# Mutating an antibody Fv against a TF-B3 domain protein

The target, a TF-B3 domain-containing protein from Rhamnella rubrinervis: MAEAITVVGYEKRLTSTDVSQKLTVPGHWLQILPSLEDNNNNVQIRVLDGEGMCWEFYLSKRGAGDYKKPVLQSKEWLQFVRNKELRVGDKITIQREDDHFRGSQYRVMVEHQ

The starting antibody Fv: VH: EVQLVESGGGLVQPGGSLRLSCAASGFTFSSSAIHWVRQAPGKGLEWVAGIDTSDGSTYYADSVKGRFTISADTSKNTAYLQMNSLRAEDTAVYYCARSNPYLPKGFEYWGQGTLVTVSS VL: DIQMTQSPSSLSASVGDRVTITCRASQDVYKDLAWYQQKPGKAPKLLISWANNLESGVPSRFSGSGSGTDFTLTISSLQPEDFATYYCQQIEETPWTFGQGTKVEIK

The predicted pose of the binder on its target:
């Protein structure tokens, strides 16, 4: 059995915007996330949780205004928030982990505050 | 090789206007973020303005909003800073810098700067 | 706006010394922080991205650490070419503010 490698640098404490609207992705996470170069409005990522459920999120650029930080789009992200009962201050951690059996490229872990 | 070359600096009276240019080469200009950063004599760095050349989005520091306009001409690989209603506190070396808006890690490339002096 | 406060504003050190410079953000910037070196009459040079990633061509005596609001740049053994002014910059949100700088001088 292969153990998951914990990657400490890709974590976020959730804000009120994250739990009510969309996940604002810290810019340094783009080191492991797909590129949004070109005019692609969104890129699907498939993410495995600790219970074996696979989630399909859509990574996109913010619109005009402040700096174009990426987001996980509301529809799919908020389903995850409701399912995991996420609240402000809870922590998520993402890591690259290809799983050819499940067809996912990432793993997400949740830590309630 | 990435190059950024600023031009258009000089001496101007308060209330005057000046246009800076930043000629770019060695990277895909149409998918870049171009910034202006200034440094008053003996002082630190201050980000002034930025433009994402892929869609024309612009961003300004509060100290220059309404007076400065950043723009880009992708056919010439050149960014511009139109500076109006200049004040003595705008006196600085103005640097042009480039970042990657799709993998932002800071300002990887800088020009050599052009001096703007605002005095009577 | 996110304020960046560097400490100290200047320091004197000898070749071979370990030098530590700190940078504090007024709010959470995660790891979206850069460090720059600037020598007199020159443009700044990017040293470290994302708090702890050493840029290509930067000597391994430079290192960065921290996340959130508290960040550190360390020079493990100061060399003559390291006498310069160092800036941190947050890249979490506009305006992308710099710290006020730390001048490292020869003792």
């Amino acid at each position: 059995m292969a153990e998951a490698i914990t990657v400490v640098g890709y974590e976020k404490r959730l804000t009120s915007t994250d739990v009510s609207q969309k996940l604002t992705v810290p810019g340094h996470w783009l080191q492991i996330l797909p590129s949004l170069e070109d005019n692609n409005n969104n890129v699907q990522i498939r993410v495995l949780d600790g219970e074996g459920m696979c989630w399909e999120f859509y990574l996109s650029k913010r619109g005009a205004g402040d700096y174009k930080k990426p987001v996980l789009q509301s529809k799919e992200w908020l389903q995850f928030v409701r399912n995991k009962e996420l609240r402000v201050g809870d922590k998520i951690t993402i890591q690259r982990e290809d799983d050819h059996f499940r067809g996912s490229q990432y793993r997400v872990m949740v830590e309630h505050q | 090789e990435v190059q950024l070359v600023e031009s258009g600096g000089g001496l101007v009276q308060p209330g005057g206007s000046l246009r800076l240019s930043c000629a770019a080469s060695g990277f895909t200009f149409s998918s870049s973020a171009i910034h202006w950063v200034r440094q008053a004599p003996g002082k630190g760095l201050e980000w002034v303005a930025g433009i994402d050349t892929s869609d024309g989005s612009t961003y300004y520091a509060d100290s220059v909003k309404g007076r400065f306009t950043i723009s880009a001409d992708t056919s010439k690989n050149t960014a511009y800073l139109q500076m109006n209603s200049l004040r003595a506190e705008d006196t600085a070396v103005y640097y042009c810098a480039r970042s990657n808006p799709y993998l932002p890690k800071g300002f990887e490339y800088w020009g050599q700067g052009t001096l703007v002096t605002v005095s009577s | 706006d996110i304020q960046m406060t560097q400490s100290p504003s200047s320091l004197s050190a000898s070749v071979g010394d370990r030098v530590t410079i700190t940078c504090r953000a007024s709010q959470d910037v995660y790891k979206d922080l850069a460090w720059y070196q600037q020598k007199p009459g020159k443009a700044p040079k990017l040293l470290i991205s994302w708090a702890n990633n050493l840029e290509s061509g930067v000597p391994s005596r430079f290192s960065g650490s921290g996340s959130g609001t508290d960040f550190t740049l360390t020079i493990s053994s100061l060399q003559p070419e390291d006498f310069a002014t160092y800036y941190c910059q947050q890249i979490e949100e506009t305006p992308w503010t710099f710290g006020q700088g730390t001048k490292v001088e020869i003792k």

The site includes a short helix (Gly27 to Gln31), strand residue Lys12, and loops carrying Leu36, Glu37 and Gly65 to Lys69. The antibody's heavy and light chain residues are prefixed H: and L: and numbered sequentially along each chain; unprefixed residues are the target's. All structures and outcomes here are computed, not measured. Each round is compared with the current lead, initially the starting design.

## Round 1: glutamate in place of H:Asp52, leucine in place of H:Pro104, threonine in place of L:Asn53

What follows from changing CDR-H2, CDR-H3 and CDR-L2 together?

Prediction: Binding is much weaker. Originally, H:Asp52 forms a salt bridge with Lys68, H:Pro104 rests on Leu30, and L:Asn53 hydrogen-bonds to Gln31. The variant has no reliable placement, so blame cannot be assigned.

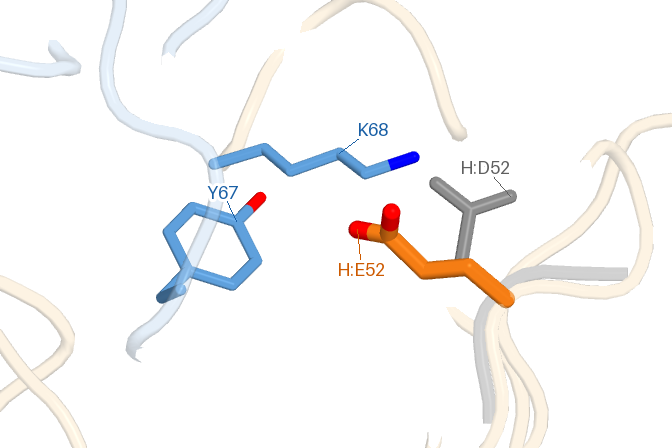
Glutamate in place of H:Asp52, overlaid on the earlier pose near Tyr67 and Lys68, with the old side chain gray, the new orange and target residues blue. Each close-up shows one of several predicted models, with close polar atoms joined by dashes; some don't hold up in repeat predictions, and the text doesn't count them.

## Round 2: arginine in place of L:Tyr30

How does this CDR-L1 position take a positive charge?

Prediction: The mutation greatly diminishes binding. Tyrosine lies against Lys12 and Pro26, whereas arginine yields no dependable complex. Repulsion from Lys12 is a plausible cause.

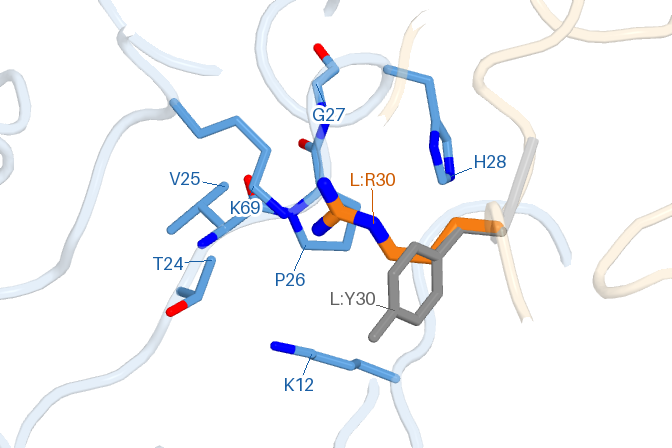
Arginine in place of L:Tyr30, overlaid on the earlier pose near Lys12 and Pro26.

## Round 3: asparagine in place of L:Asp32

What happens when a CDR-L1 acid becomes an amide?

Prediction: Binding is far weaker. Aspartate hydrogen-bonds to His28 and the backbone of Gly27 and His28; with asparagine, the pose becomes uncertain. Carboxylates suit the exposed backbone NH groups that begin a helix, so the charge probably matters.

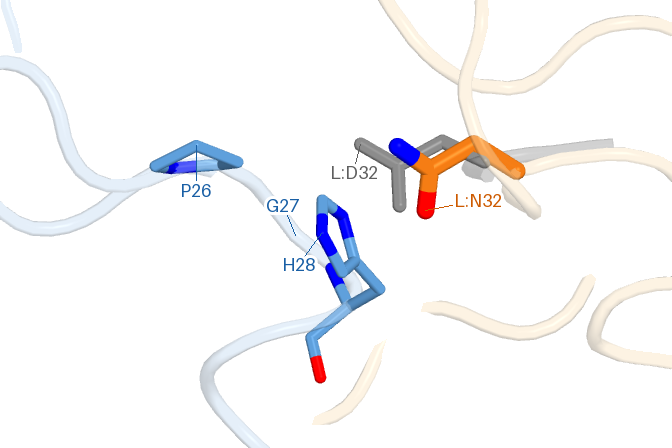
Asparagine in place of L:Asp32, beside Pro26, Gly27 and His28.

## Round 4: arginine in place of H:Tyr59, valine in place of H:Tyr102, arginine in place of H:Pro104

How do these mutations in CDR-H2 and CDR-H3 fare?

Prediction: Together they sharply diminish binding. H:Tyr59 normally covers Gly65 and Tyr67, H:Tyr102 meets Leu36 and Glu37, and H:Pro104 touches Leu30. No convincing pose remains, perhaps because two positive charges arrive near a lysine-rich loop.

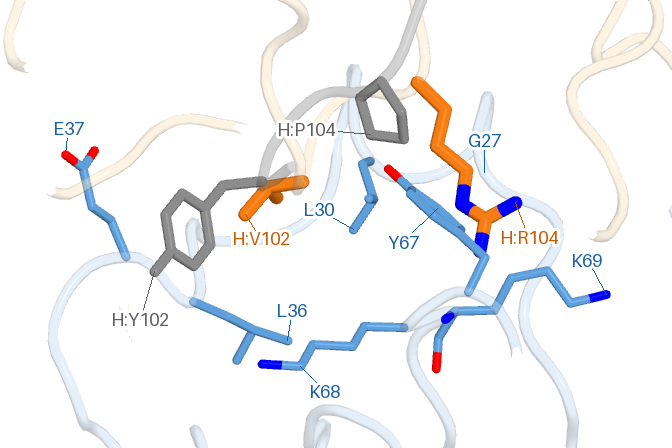
Valine in place of H:Tyr102 and arginine in place of H:Pro104, overlaid on the earlier pose near Leu30, Leu36 and Glu37.

## Round 5: phenylalanine in place of L:Lys31

What does an aromatic ring do at this CDR-L1 position?

Prediction: Binding becomes much weaker. Lysine lies along Gly9 and His28, and the variant cannot be placed reliably. A rigid ring may fit poorly where a flexible chain serves.

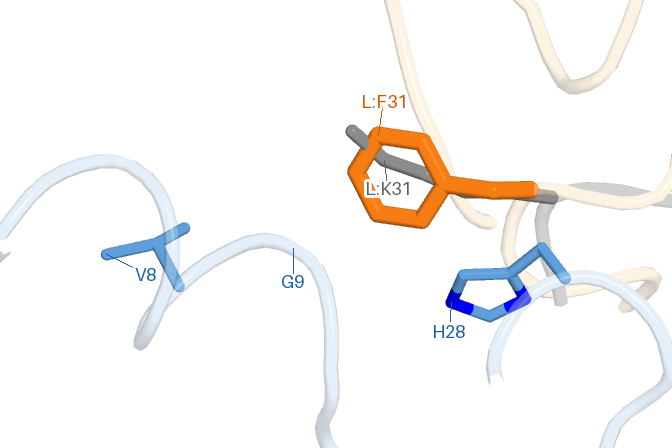
Phenylalanine in place of L:Lys31, near Gly9 and His28.

## Round 6: leucine in place of H:Pro104

How does this CDR-H3 mutation behave alone?

Prediction: It greatly diminishes binding, and could by itself account for round 1. Proline contacts Leu30, seemingly a suitable neighbor for leucine, yet no trustworthy pose emerges. The contacts do not explain this.

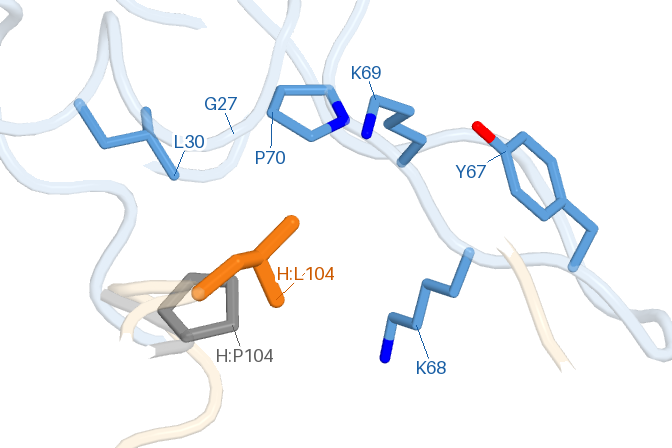
Leucine in place of H:Pro104, near Leu30, Lys68 and Lys69.

## Round 7: threonine in place of H:Ser54

What does one extra methyl group do in CDR-H2?

Prediction: It boosts binding, and the variant becomes the current lead. Serine grazes Lys68, while threonine grazes Lys61. Nearby H:Asp52 gains a salt bridge with Lys61, suggesting an indirect benefit through how the loop sits.

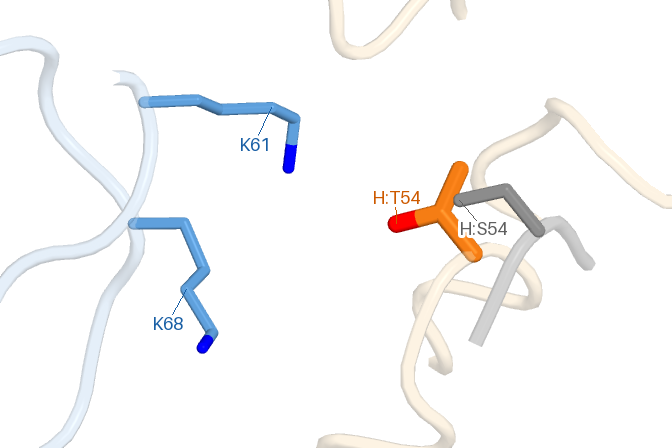
Threonine in place of H:Ser54, with Lys61 and Lys68.

## Round 8: serine in place of H:Asp52, phenylalanine in place of both H:Tyr102 and L:Tyr30

What comes of removing an acid and two phenolic hydroxyls?

Prediction: Binding is weaker. Both rings keep their partners, and L:Ile91 gains a backbone hydrogen bond to Lys69 as L:Glu92 loses packing there. Serine, however, gives up the Lys61 salt bridge without replacing it, making it the likeliest cause.

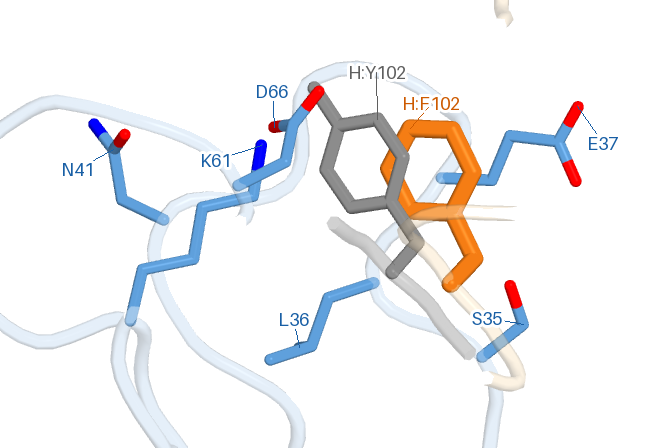
Phenylalanine in place of H:Tyr102, near Leu36, Glu37 and Lys61.

## Round 9: glutamate in place of H:Tyr102, serine in place of L:Asp32, methionine in place of L:Trp50

How does the interface respond to these three mutations?

Prediction: Binding is far weaker. In the current lead, H:Tyr102 contacts Leu36 and Glu37, L:Asp32 bonds to the helix and pairs with Lys69, and L:Trp50 covers His28 and Gln31. The variant finds no credible pose, and any of the three could be responsible.

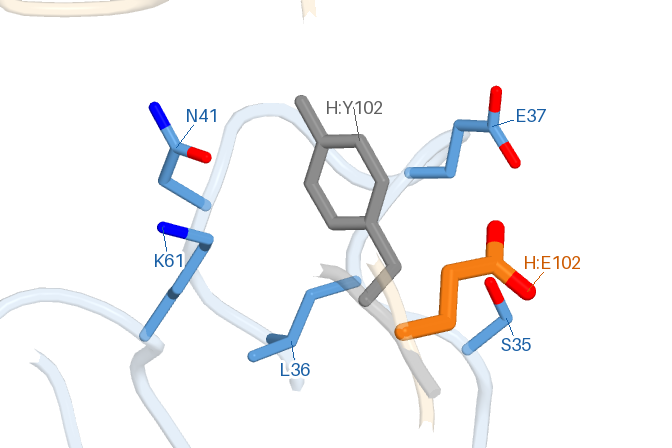
Glutamate in place of H:Tyr102, overlaid on the earlier pose near Leu36 and Glu37.

## Round 10: asparagine in place of H:Tyr59, phenylalanine in place of H:Pro104, isoleucine in place of L:Tyr30

What results from removing two aromatic rings and adding one?

Prediction: Binding is stronger, so this becomes the current lead, retaining H:Thr54. H:Asn59 turns tyrosine's packing against Asp66 into a hydrogen bond and still touches Tyr67. H:Phe104 keeps Leu30 and also reaches Lys68 and Lys69, whose aliphatic stems can suit a ring. L:Ile30 preserves contact with Lys12 and Pro26.

H:Gly50, H:Ile51 and H:Asp52 gain backbone hydrogen bonds to Tyr67, although H:Leu103 leaves Leu30 and L:Glu92 loses packing against Lys69. Closer engagement of the Tyr67 loop may explain the gain, but no single mutation can be credited.

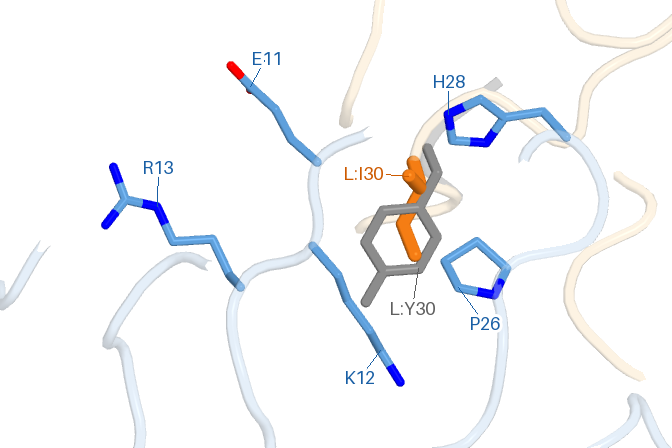
Isoleucine in place of L:Tyr30, beside Lys12 and Pro26.

## Round 11: phenylalanine in place of both H:Tyr102 and L:Trp96, serine in place of L:Asp32

What is the effect of three smaller side chains?

Prediction: They diminish binding. Both phenylalanines keep their predecessors' contacts, but serine loses aspartate's helix hydrogen bonds and Lys69 salt bridge. The pose shifts, restoring H:Leu103 to Leu30 and breaking the three backbone bonds to Tyr67. As in round 3, losing the carboxylate is a likely cause.

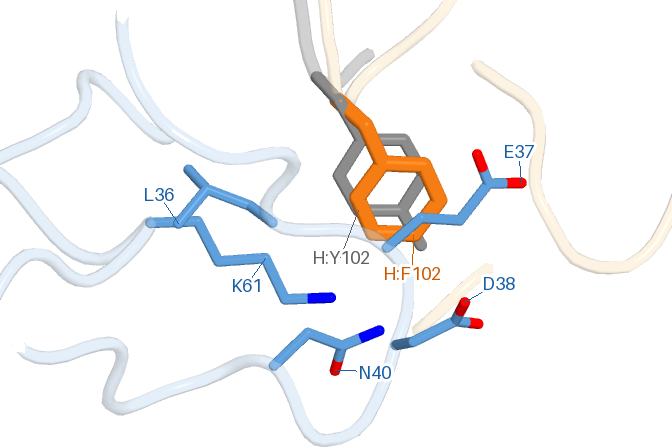
Phenylalanine in place of H:Tyr102, beside Leu36, Glu37 and Lys61.

## Round 12: asparagine in place of H:Ser31, valine in place of H:Ser57, proline in place of L:Thr94

How do these mutations in CDR-H1, CDR-H2 and CDR-L3 play out?

Prediction: Binding is much weaker. Neither residue at H:31 holds a lasting contact, and valine touches Gly65 as serine does. Proline drops threonine's contact with Tyr67, and the backbone bonds to Tyr67 disappear too. H:Asp52 and H:Asp55 gain salt bridges with Lys68, which apparently cannot compensate.

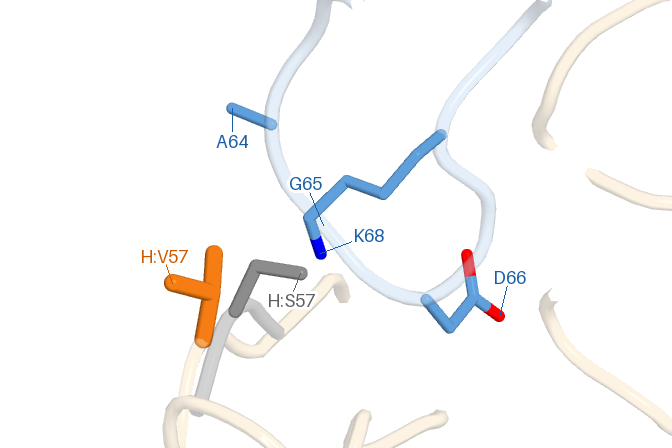
Valine in place of H:Ser57, near Ala64, Gly65 and Asp66.

## Round 13: lysine in place of H:Gly50, threonine in place of H:Ser57, phenylalanine in place of L:Trp96

What happens when two CDR-H2 residues grow and one in CDR-L3 shrinks?

Prediction: The combination greatly diminishes binding. Threonine adds Ala64 to the Gly65 contact, and phenylalanine still meets Tyr67. Lysine presses against Tyr67, but all three backbone bonds to that residue vanish. It may occupy space that glycine leaves for the tyrosine.

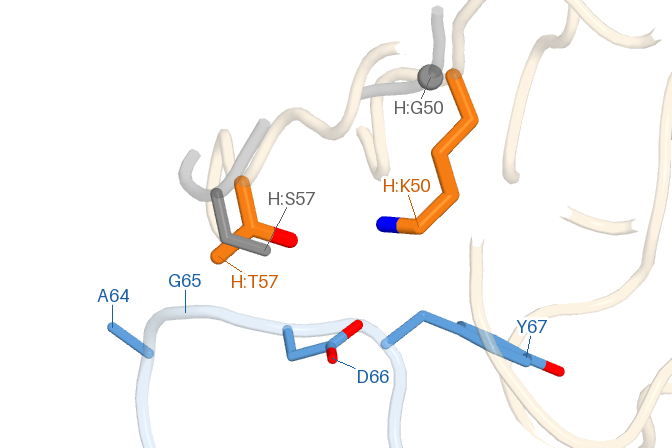
Threonine in place of H:Ser57 and lysine in place of H:Gly50, near Gly65 and Tyr67.

## Round 14: glutamine in place of L:Trp50

How does a polar side chain compare with this CDR-L2 ring?

Prediction: Binding is far weaker. Tryptophan spans Gly27, His28 and Gln31. Glutamine keeps His28 and hydrogen-bonds to Gln31, but loses Gly27, and the heavy chain's backbone bonds to Tyr67 also break. The broad ring probably steadies the whole complex.

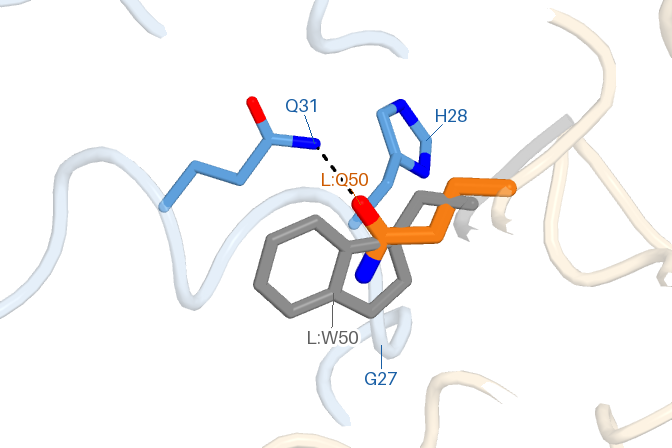
Glutamine in place of L:Trp50, beside Gly27, His28 and Gln31.

## Round 15: tyrosine in place of H:His35

What does a larger ring do in CDR-H1?

Prediction: It sharply diminishes binding. Histidine only brushes Tyr67, whereas tyrosine reaches Asp66. H:Asn59 loses its hydrogen bond to Asp66 and H:Phe104 its contact with Lys68, suggesting that the bulk displaces the target's loop.

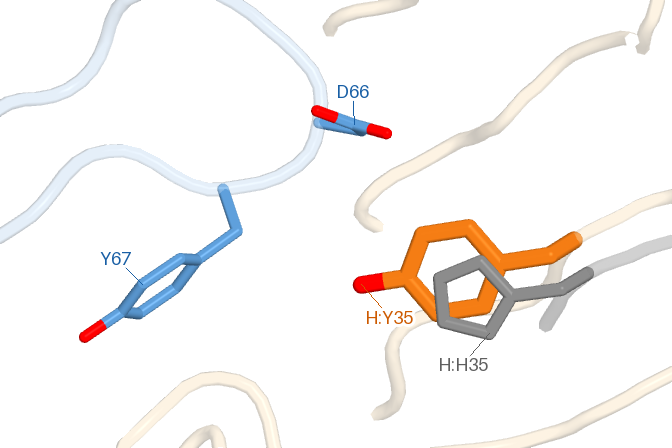
Tyrosine in place of H:His35, near Asp66 and Tyr67.

## Round 16: arginine in place of H:Tyr102, glutamate in place of L:Ile30, glutamine in place of L:Asn53

How do two new charges and a longer amide fare?

Prediction: Binding is much weaker. In the current lead, H:Tyr102 contacts Leu36, Glu37 and Lys61, L:Ile30 meets Lys12 and Pro26, and L:Asn53 skims Gln31. The variant has no dependable pose. Any pairing with Glu37 or Lys12 may be outweighed by lost packing.

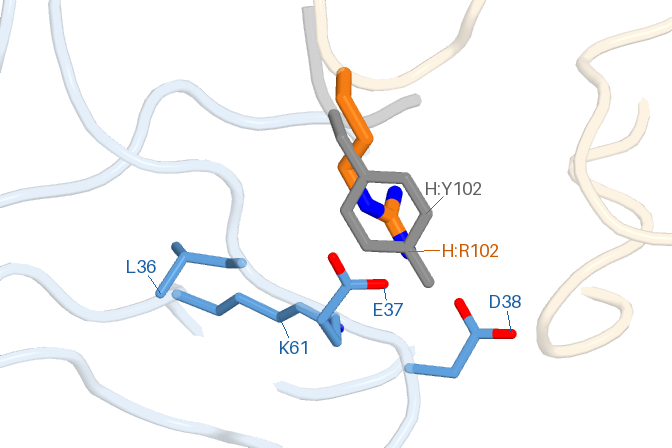
Arginine in place of H:Tyr102, overlaid on the earlier pose near Leu36, Glu37 and Lys61.

## The resulting design

The best design comes from round 10 and carries H:Thr54, H:Asn59, H:Phe104 and L:Ile30. Its predicted binding is much stronger than the starting design's, and its interface is modelled with confidence.

Its sequence: VH: EVQLVESGGGLVQPGGSLRLSCAASGFTFSSSAIHWVRQAPGKGLEWVAGIDTTDGSTNYADSVKGRFTISADTSKNTAYLQMNSLRAEDTAVYYCARSNPYLFKGFEYWGQGTLVTVSS VL: DIQMTQSPSSLSASVGDRVTITCRASQDVIKDLAWYQQKPGKAPKLLISWANNLESGVPSRFSGSGSGTDFTLTISSLQPEDFATYYCQQIEETPWTFGQGTKVEIK

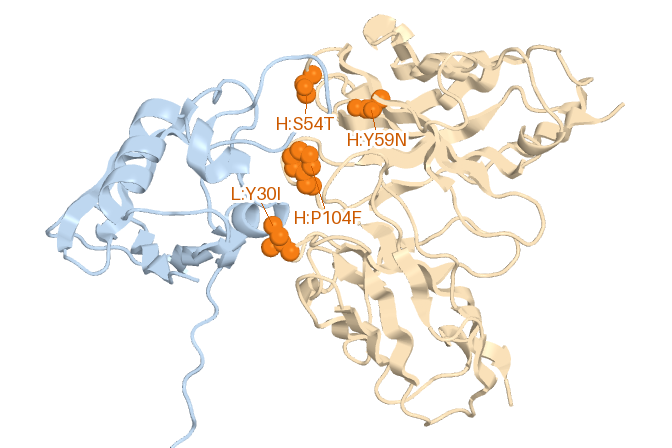
The final complex, target pale blue and binder pale orange, with side chains that differ from the start as orange spheres.

## What the predictions favor

At the target's helix, the predictions favor a carboxylate at L:32, bonding to the Gly27 and His28 backbone and pairing with Lys69. Beside it they favor tryptophan at L:50 and lysine over phenylalanine at L:31.

Around Tyr67, they favor glycine at H:50 and histidine at H:35, leaving room for backbone hydrogen bonds, with L:Thr94 and L:Trp96 packing alongside. Acids at H:52, H:55 and L:92 meet Lys61 and Lys69, and threonine is preferred to serine at H:54.

An aromatic ring at H:102 covers Leu36 and Glu37. Asparagine at H:59, phenylalanine at H:104 and isoleucine at L:30 are supported as a set.

The changes to avoid, on these predictions, are neutralizing L:Asp32, shrinking L:Trp50, crowding the Tyr67 loop, and putting leucine at H:104 or a charge at L:30 or H:102, though several of these appear only in combinations.